# Nanobody designs against a ParE-like toxin domain

The target was a type II toxin-antitoxin system ParE-like toxin domain-containing protein from Candidatus Gottesmanbacteria.

Target sequence: MYSIQFTNASLRIFKKLPKDVQDQIKKRVVILKDNPLSGEQLKGVFHKFRSLHLSLNGVSYRVIYQVLPKVNTVIIFLADKRENIYKRLETQIS

Starting nanobody and first baseline, numbered sequentially along the chain: QVQLVESGGGLVQAGGSLRLSCAASGSISSAIYTGWYRQAPGKQRELVAAIFSNGGTKYADSVKGRFTLSRDNAKNTVYLQMNSLKPEDTAVYYCNVYSSRDYWGQGTQVTVSS

The predicted pose of the binder on its target:
Amino acid sequence: MYSIQFTNASLRIFKKLPKDVQDQIKKRVVILKDNPLSGEQLKGVFHKFRSLHLSLNGVSYRVIYQVLPKVNTVIIFLADKRENIYKRLETQIS
Amino acid sequence: QVQLVESGGGLVQAGGSLRLSCAASGSISSAIYTGWYRQAPGKQRELVAAIFSNGGTKYADSVKGRFTLSRDNAKNTVYLQMNSLKPEDTAVYYCNVYSSRDYWGQGTQVTVSS
Repeated sequence: MYSIQFTNASLRIFKKLPKDVQDQIKKRVVILKDNPLSGEQLKGVFHKFRSLHLSLNGVSYRVIYQVLPKVNTVIIFLADKRENIYKRLETQIS
Repeated sequence: QVQLVESGGGLVQAGGSLRLSCAASGSISSAIYTGWYRQAPGKQRELVAAIFSNGGTKYADSVKGRFTLSRDNAKNTVYLQMNSLKPEDTAVYYCNVYSSRDYWGQGTQVTVSS
């Protein structure tokens, strides 16, 4: 089983989401413990990341993560509305 | 570019303790994780302990309860406190920093005699 870790930056953004969204994201990331490759691989310069997709109350969200087999850990780099993902990802990852 | 310098290895009797240090030449605050691996002769390098940017830790099952990893970001240094040492802990211990790539120290020998 893989461990799940948030970066400090991703945790701050995650904590600002509505509580019901936080709870749904937590349920979805649990899947990554056994199926870390289940998310869609990103393209281009972000190819080391994968994305989980979920919708809640008509709003689309993404969980951006990286699988680190050497430490048996999935790192959550961003969990946010779809519209914010690439802008925030560039600023937090680079 | 990050350079890593390990210290604190040596010879110790079973049941004893050692404290390993790894000093980085540059900032490790952006590292995804830092920690320690070890390699015994004829075996593959294995994870001993890692500390993630958020302070979370992970330990190999064989060292849980005996080893403690800590980090001093102001000094760009990670520490491995090794207690209740056993002969099977004998190995070369390598400091590791992962950010966009892996950085490795040259290793420090730990030898635990029975």

All structures and outcomes described here were computed, and none was measured experimentally.

## 1. Binder positions 33 and 53

When p.Tyr33Trp and p.Ser53Thr were introduced, predicted affinity fell sharply. Tyr33 in CDR1 had packed against target Leu68 and Val71, while Ser53 in CDR2 had grazed target Thr7 and Asn8. The larger side chains may have crowded these sites, but no reliable complex emerged to show this.

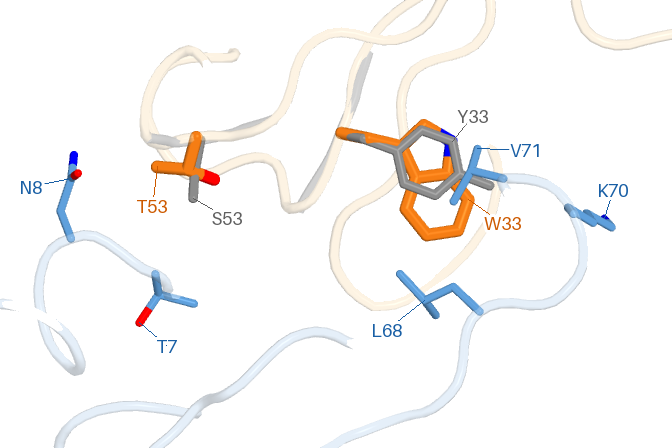
Changes p.Tyr33Trp and p.Ser53Thr overlaid on the baseline pose near target Thr7, Asn8, Leu68 and Val71, with old side chains gray, new ones orange and target residues blue. These views use one predicted model apiece and draw its polar contacts as dashes; the text follows the consensus of the predictions, so the two can differ.

## 2. Binder position 53

The p.Ser53Asp variant was predicted to bind better and became the baseline. Where serine had only brushed the target, aspartate packed on Thr7 and formed hydrogen bonds with Asn8, one through its own backbone and another to the target's. A short hydrogen-bond acceptor seemed to suit this polar start of a helix.

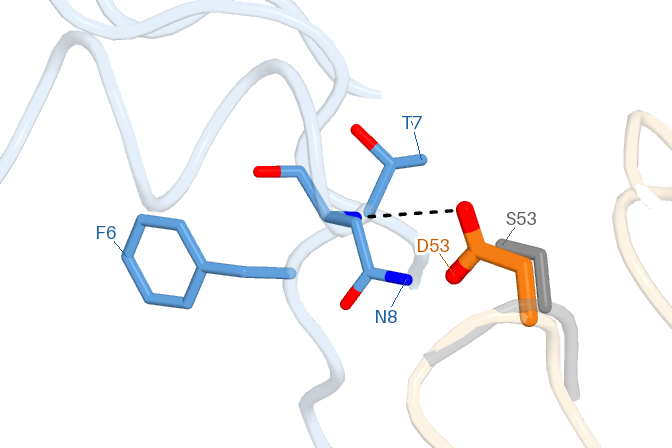
Change p.Ser53Asp beside target Phe6, Thr7 and Asn8.

## 3. Binder positions 53 and 100

With p.Asp53Tyr and p.Ser100Thr, modelled binding weakened greatly, and the baseline stood. Asp53 had engaged target Thr7 and Asn8, and the backbone of Ser100 in CDR3 had hydrogen-bonded to target Lys48. An aromatic ring was perhaps a poor substitute for the compact carboxylate, although the pose was too uncertain to tell.

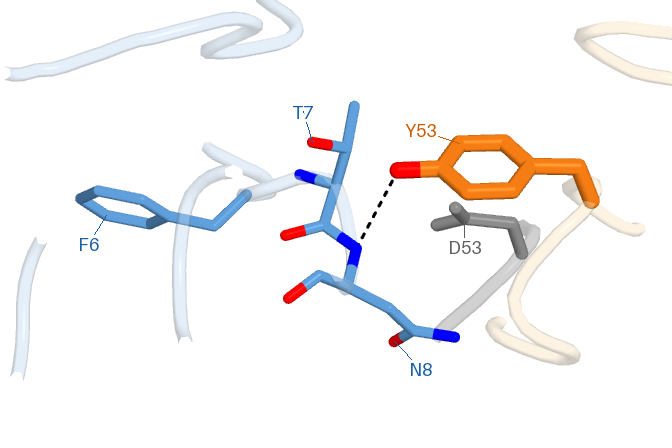
Change p.Asp53Tyr beside target Phe6, Thr7 and Asn8.

## 4. Binder position 98

The computed effect of p.Tyr98Phe on binding was unfavorable, and it was not kept. This CDR3 ring still packed on target Leu68, but without its hydroxyl it lost the hydrogen bond to target Gln66. The bond from binder Ser100 to target Lys48 also disappeared, suggesting that the hydroxyl helped position the loop.

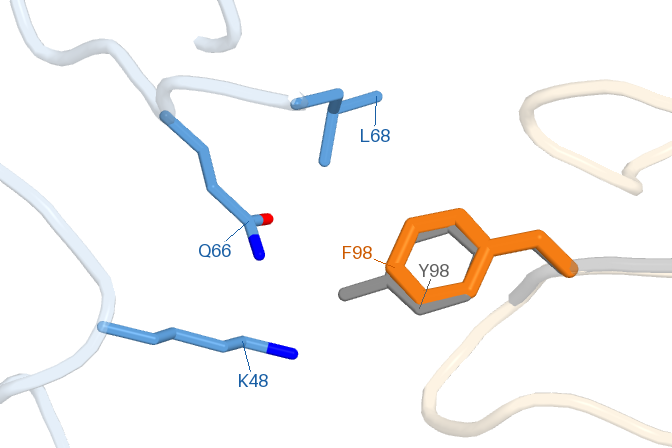
Change p.Tyr98Phe with target Lys48, Gln66 and Leu68.

## 5. Binder positions 32 and 54

With p.Ile32Lys and p.Asn54Val applied, predicted binding was greatly reduced, and both were dropped. Ile32 in CDR1 had rested on target Ile75 and Phe77, while Asn54 in CDR2 had hydrogen-bonded to target Gln5 and the Phe6 backbone. No dependable pose remained, but placing a charge against a hydrophobic surface was a plausible cause.

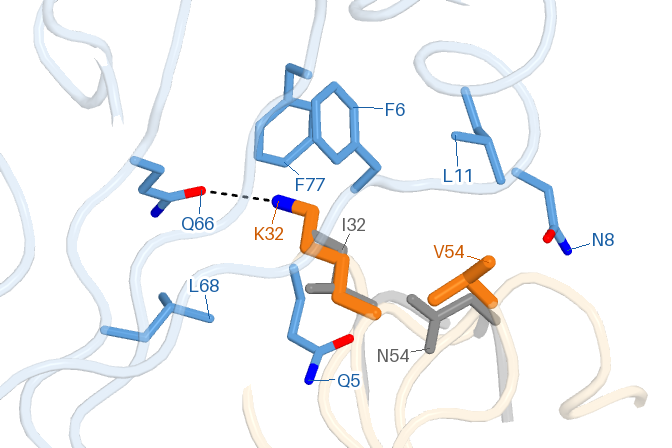
Changes p.Ile32Lys and p.Asn54Val with target Gln5, Phe6, Leu68 and Phe77.

## 6. Binder positions 54 and 58

Introducing p.Asn54Asp and p.Lys58Tyr lowered predicted affinity steeply, so neither was retained. Lys58 in CDR2 had packed on target Val71 and Asn72 and hydrogen-bonded to Ser3 and the Asn72 backbone. Tyrosine lacks its flexible reach, and aspartate lacks the donor group of Asn54. Either could have mattered, since the new pose was unresolved.

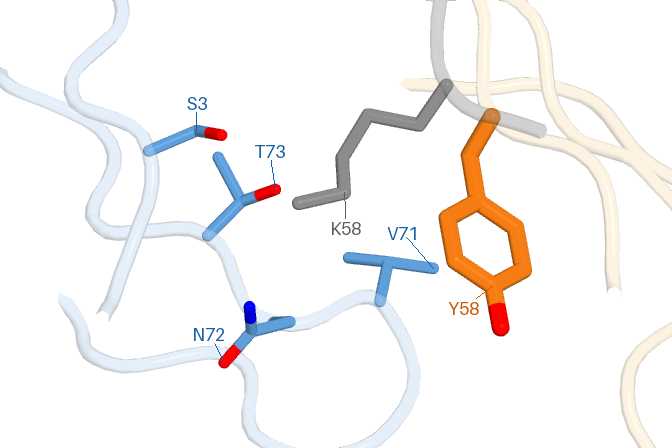
Change p.Lys58Tyr with target Ser3, Val71, Asn72 and Thr73.

## 7. Binder positions 50 and 98

The variant carrying p.Ala50Lys and p.Tyr98Asn probably bound far worse, according to the prediction, and was discarded without a credible pose. Ala50 in CDR2 had lightly touched target Val71, where a long, charged residue might fit poorly. Asparagine was probably also too short to span target Gln66 and Leu68 as Tyr98 had.

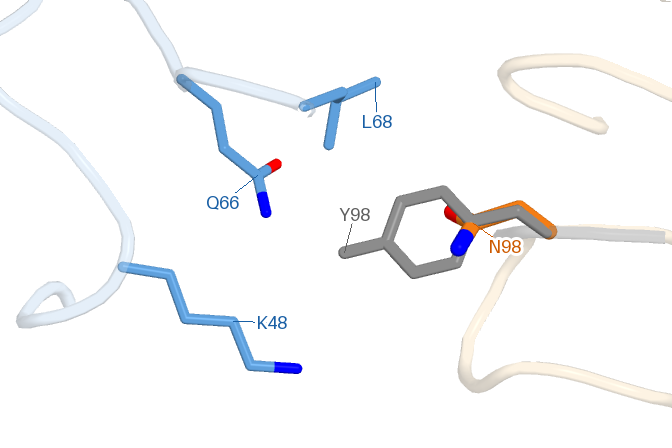
Change p.Tyr98Asn overlaid on the baseline pose near target Lys48, Gln66 and Leu68.

## 8. Binder positions 53 and 98

When p.Asp53Ser and p.Tyr98Leu were applied, binding was expected to weaken greatly, leaving the baseline unchanged. The first undid the gain beside target Thr7 and Asn8, and the second removed the hydroxyl that had reached target Gln66. The losses may have compounded, but the complex could not be modelled reliably.

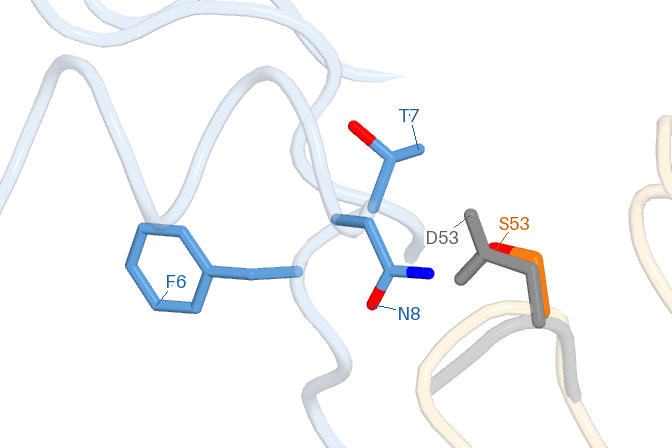
Change p.Asp53Ser beside target Phe6, Thr7 and Asn8.

## 9. Binder positions 54 and 56

The joint effect of p.Asn54Ile and p.Gly56Lys on predicted binding was favorable, and both entered the baseline. Ile54 gave up the hydrogen bonds to target Gln5 and Phe6, only skimming those residues, Asn8 and Leu11. Lys56, also in CDR2, packed on Gln5, which glycine had scarcely reached. Binder Lys58 exchanged its packing on target Val71 for a hydrogen bond to Thr73. The new contacts may have outweighed the losses, though neither change could be credited alone.

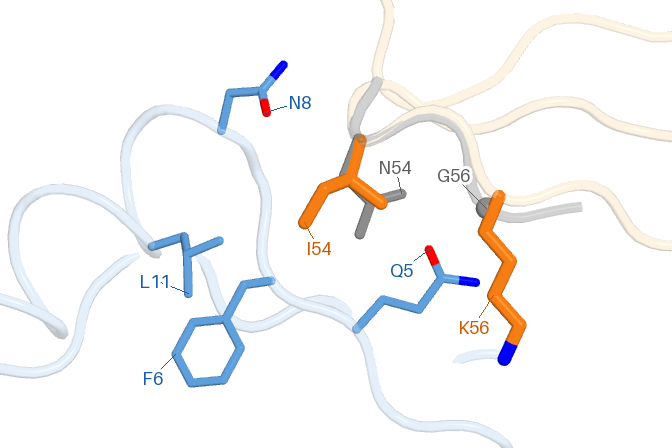
Changes p.Asn54Ile and p.Gly56Lys with target Gln5, Phe6, Asn8 and Leu11.

## 10. Binder positions 98 and 99

With p.Tyr98Met and p.Ser99Thr, modelled binding was reduced, and the pair was set aside. Methionine preserved the packing on target Leu68 but not the hydrogen bond to Gln66, while position 99 made no lasting contact before or after. As with phenylalanine, hydrophobic packing alone appeared insufficient at position 98.

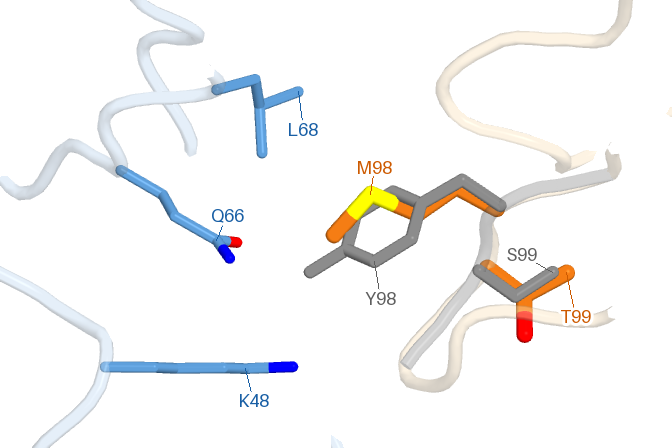
Changes p.Tyr98Met and p.Ser99Thr with target Lys48, Gln66 and Leu68.

## 11. Binder position 32

When p.Ile32Glu was introduced, predicted affinity dropped sharply, and isoleucine was retained. The packing on target Ile75 and Phe77 vanished, and glutamate found no steady partner. These nonpolar strand residues presumably offered nothing to repay the cost of stripping water from a carboxylate.

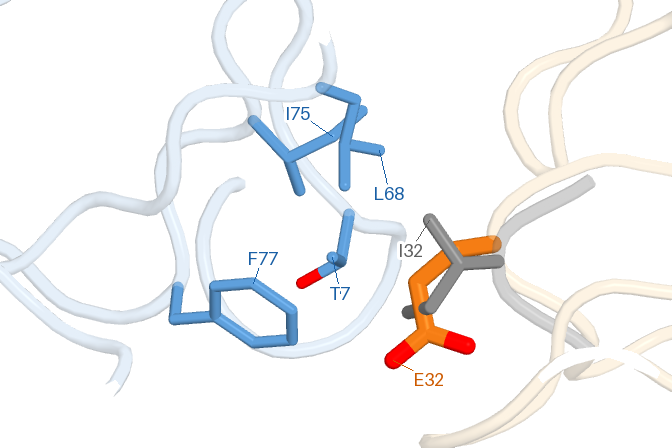
Change p.Ile32Glu with target Thr7, Leu68, Ile75 and Phe77.

## 12. Binder positions 99 and 100

The variant with p.Ser99Asn and p.Ser100Leu was predicted to bind better and became the baseline. Ser100 had by then only grazed target Lys48, whereas Leu100 formed a backbone hydrogen bond to it and packed on target Phe49 and Phe77. Position 99 still had no stable contact. Leucine covering the aromatic rings was the likelier explanation, although it was not tested alone.

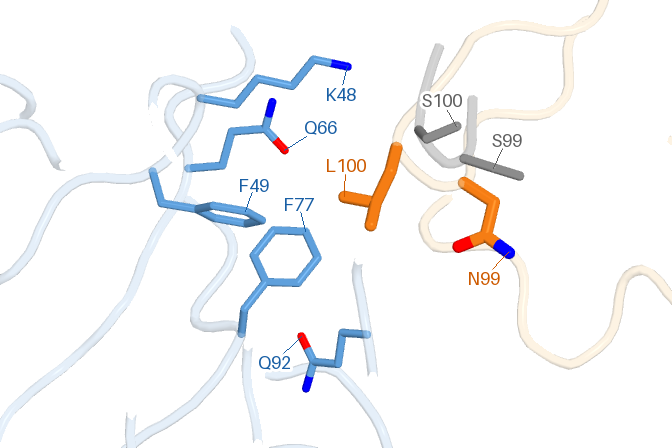
Changes p.Ser99Asn and p.Ser100Leu with target Lys48, Phe49 and Phe77.

## 13. Binder positions 53 and 98

Applying p.Asp53Arg and p.Tyr98Asp greatly weakened computed binding, and neither was carried forward. Arginine lengthened the side chain and reversed its charge beside target Thr7 and Asn8. Aspartate replaced the ring that had covered target Leu68 and bonded to Gln66. Both seemed poor chemical matches, but no trustworthy pose confirmed this.

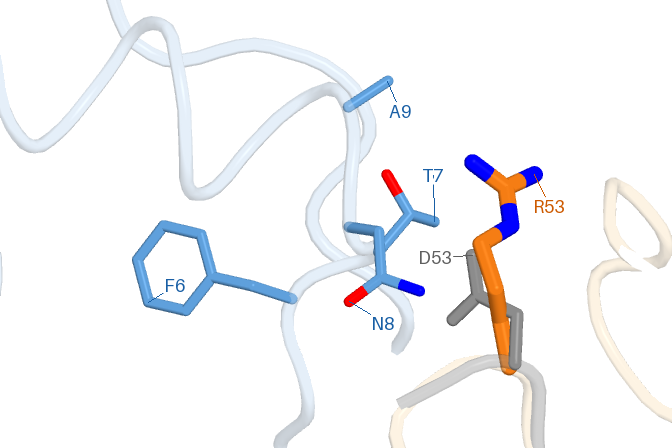
Change p.Asp53Arg overlaid on the baseline pose near target Phe6, Thr7, Asn8 and Ala9.

## 14. Binder positions 52 and 54

The predicted effect of p.Phe52Ile and p.Ile54Val on binding was strongly unfavorable, so the baseline was kept. Phe52 in CDR2 had packed across target Gln5, Val71, Thr73 and Ile75, whereas Ile54 had made only glancing contacts. The pose was uncertain, but the missing ring was the more plausible cause.

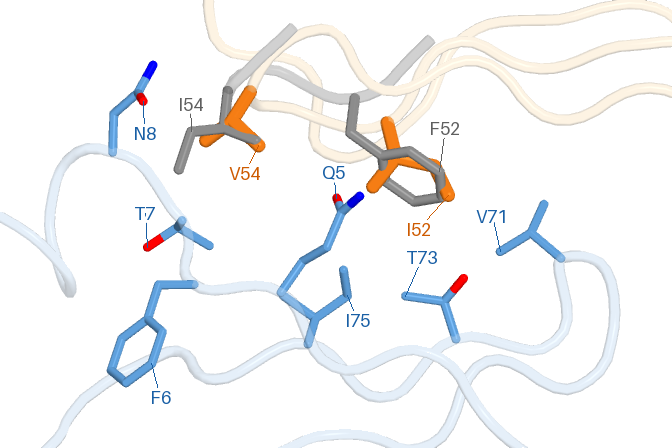
Changes p.Phe52Ile and p.Ile54Val with target Gln5, Val71, Thr73 and Ile75.

## 15. Binder position 52

With p.Phe52Leu applied, expected binding was greatly reduced, and the change was rejected. Leucine still packed on target Gln5 but lost Val71, Thr73 and Ile75. Binder Leu47, Lys56 and Lys58 also lost contacts with target Val71, Gln5 and the Asn72 backbone, respectively. The broad ring thus appeared to seat the neighboring residues as well.

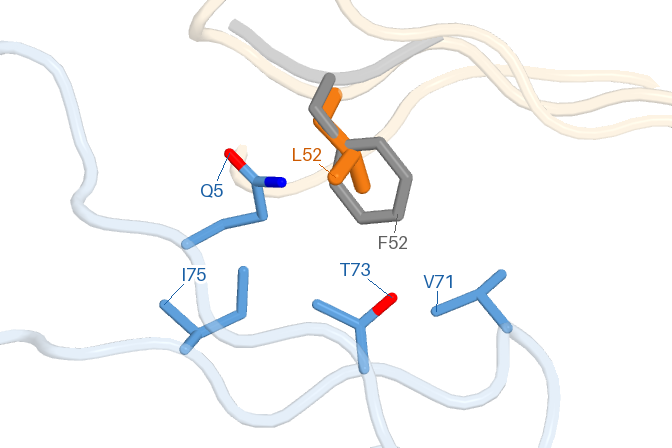
Change p.Phe52Leu with target Gln5, Val71, Thr73 and Ile75.

## 16. Binder positions 33 and 53

Introducing p.Tyr33Leu and p.Asp53Ser lowered predicted affinity markedly, and both were dropped. Leu33 kept target Val71 but no longer reached Leu68. Ser53 retained the hydrogen bonds with target Asn8 yet lost the packing on Thr7 and Asn8. New packing of binder Tyr37 on target Lys70 apparently could not compensate for the smaller side chains.

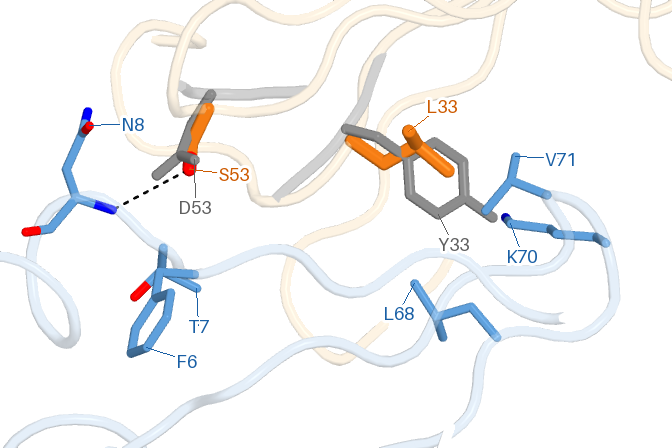
Changes p.Tyr33Leu and p.Asp53Ser with target Thr7, Asn8, Leu68 and Val71.

## 17. Binder positions 52 and 98

The variant with p.Phe52Tyr and p.Tyr98Thr was predicted to bind far worse and was not adopted. Threonine was probably too short to bridge target Gln66 and Leu68, and the added hydroxyl at position 52 may have disturbed packing around target Val71 and Ile75. Without a reliable pose, these explanations remained conjectural.

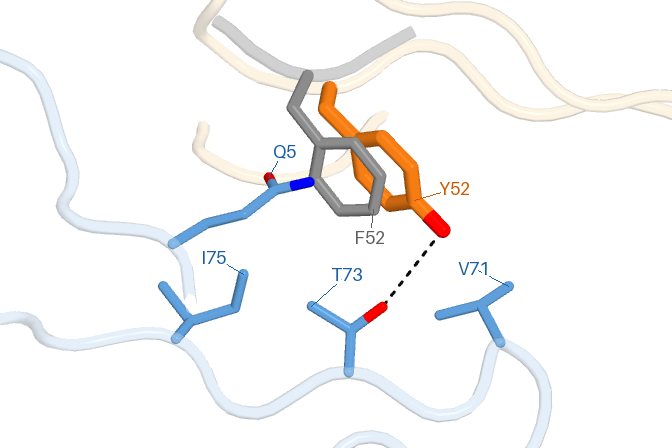
Change p.Phe52Tyr with target Gln5, Val71, Thr73 and Ile75.

## What the predictions favored

Design 12 was the best overall, with a confidently modelled interface and far better predicted binding than the start. It carried p.Ser53Asp, p.Asn54Ile, p.Gly56Lys, p.Ser99Asn and p.Ser100Leu.

Final sequence: QVQLVESGGGLVQAGGSLRLSCAASGSISSAIYTGWYRQAPGKQRELVAAIFDIGKTKYADSVKGRFTLSRDNAKNTVYLQMNSLKPEDTAVYYCNVYNLRDYWGQGTQVTVSS

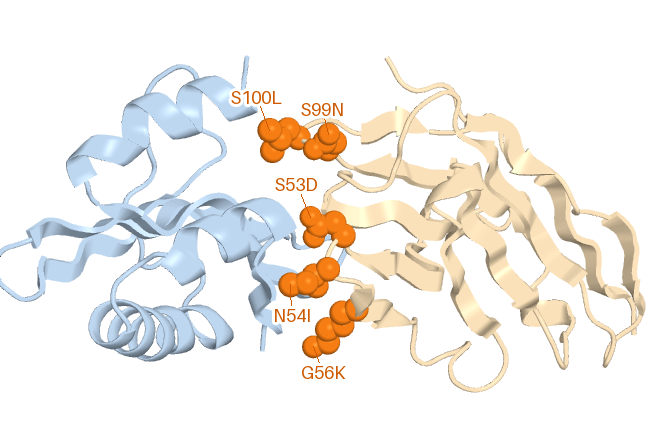
The final complex, with the target pale blue, the binder pale orange and side chains differing from the start as orange spheres.

The predictions favored nonpolar cover for the target's hydrophobic surface: binder Phe52 over Val71, Thr73 and Ile75, Ile32 on Ile75 and Phe77, Tyr33 on Leu68 and Val71, and probably Leu100 on Phe49 and Phe77. Position 98 was best served by tyrosine, whose ring met target Leu68 while its hydroxyl reached Gln66.

At the polar margins, they favored compact Asp53 beside target Thr7 and Asn8, and Lys56 on target Gln5 in combination with Ile54. Binder Lys58 hydrogen-bonded to target Ser3, Thr73 and the Val71 and Asn72 backbones. Binder Leu47 on target Val71 and a salt bridge from binder Asp102 to target Lys70 completed the interface, although neither was varied.

The clearest changes to avoid were a negative charge at binder position 32, a smaller aliphatic residue at 52 and loss of the hydroxyl at 98. Lysine at 32, bulky residues at 53 and replacements for Tyr33 or Lys58 also fared poorly, but were examined only alongside other changes.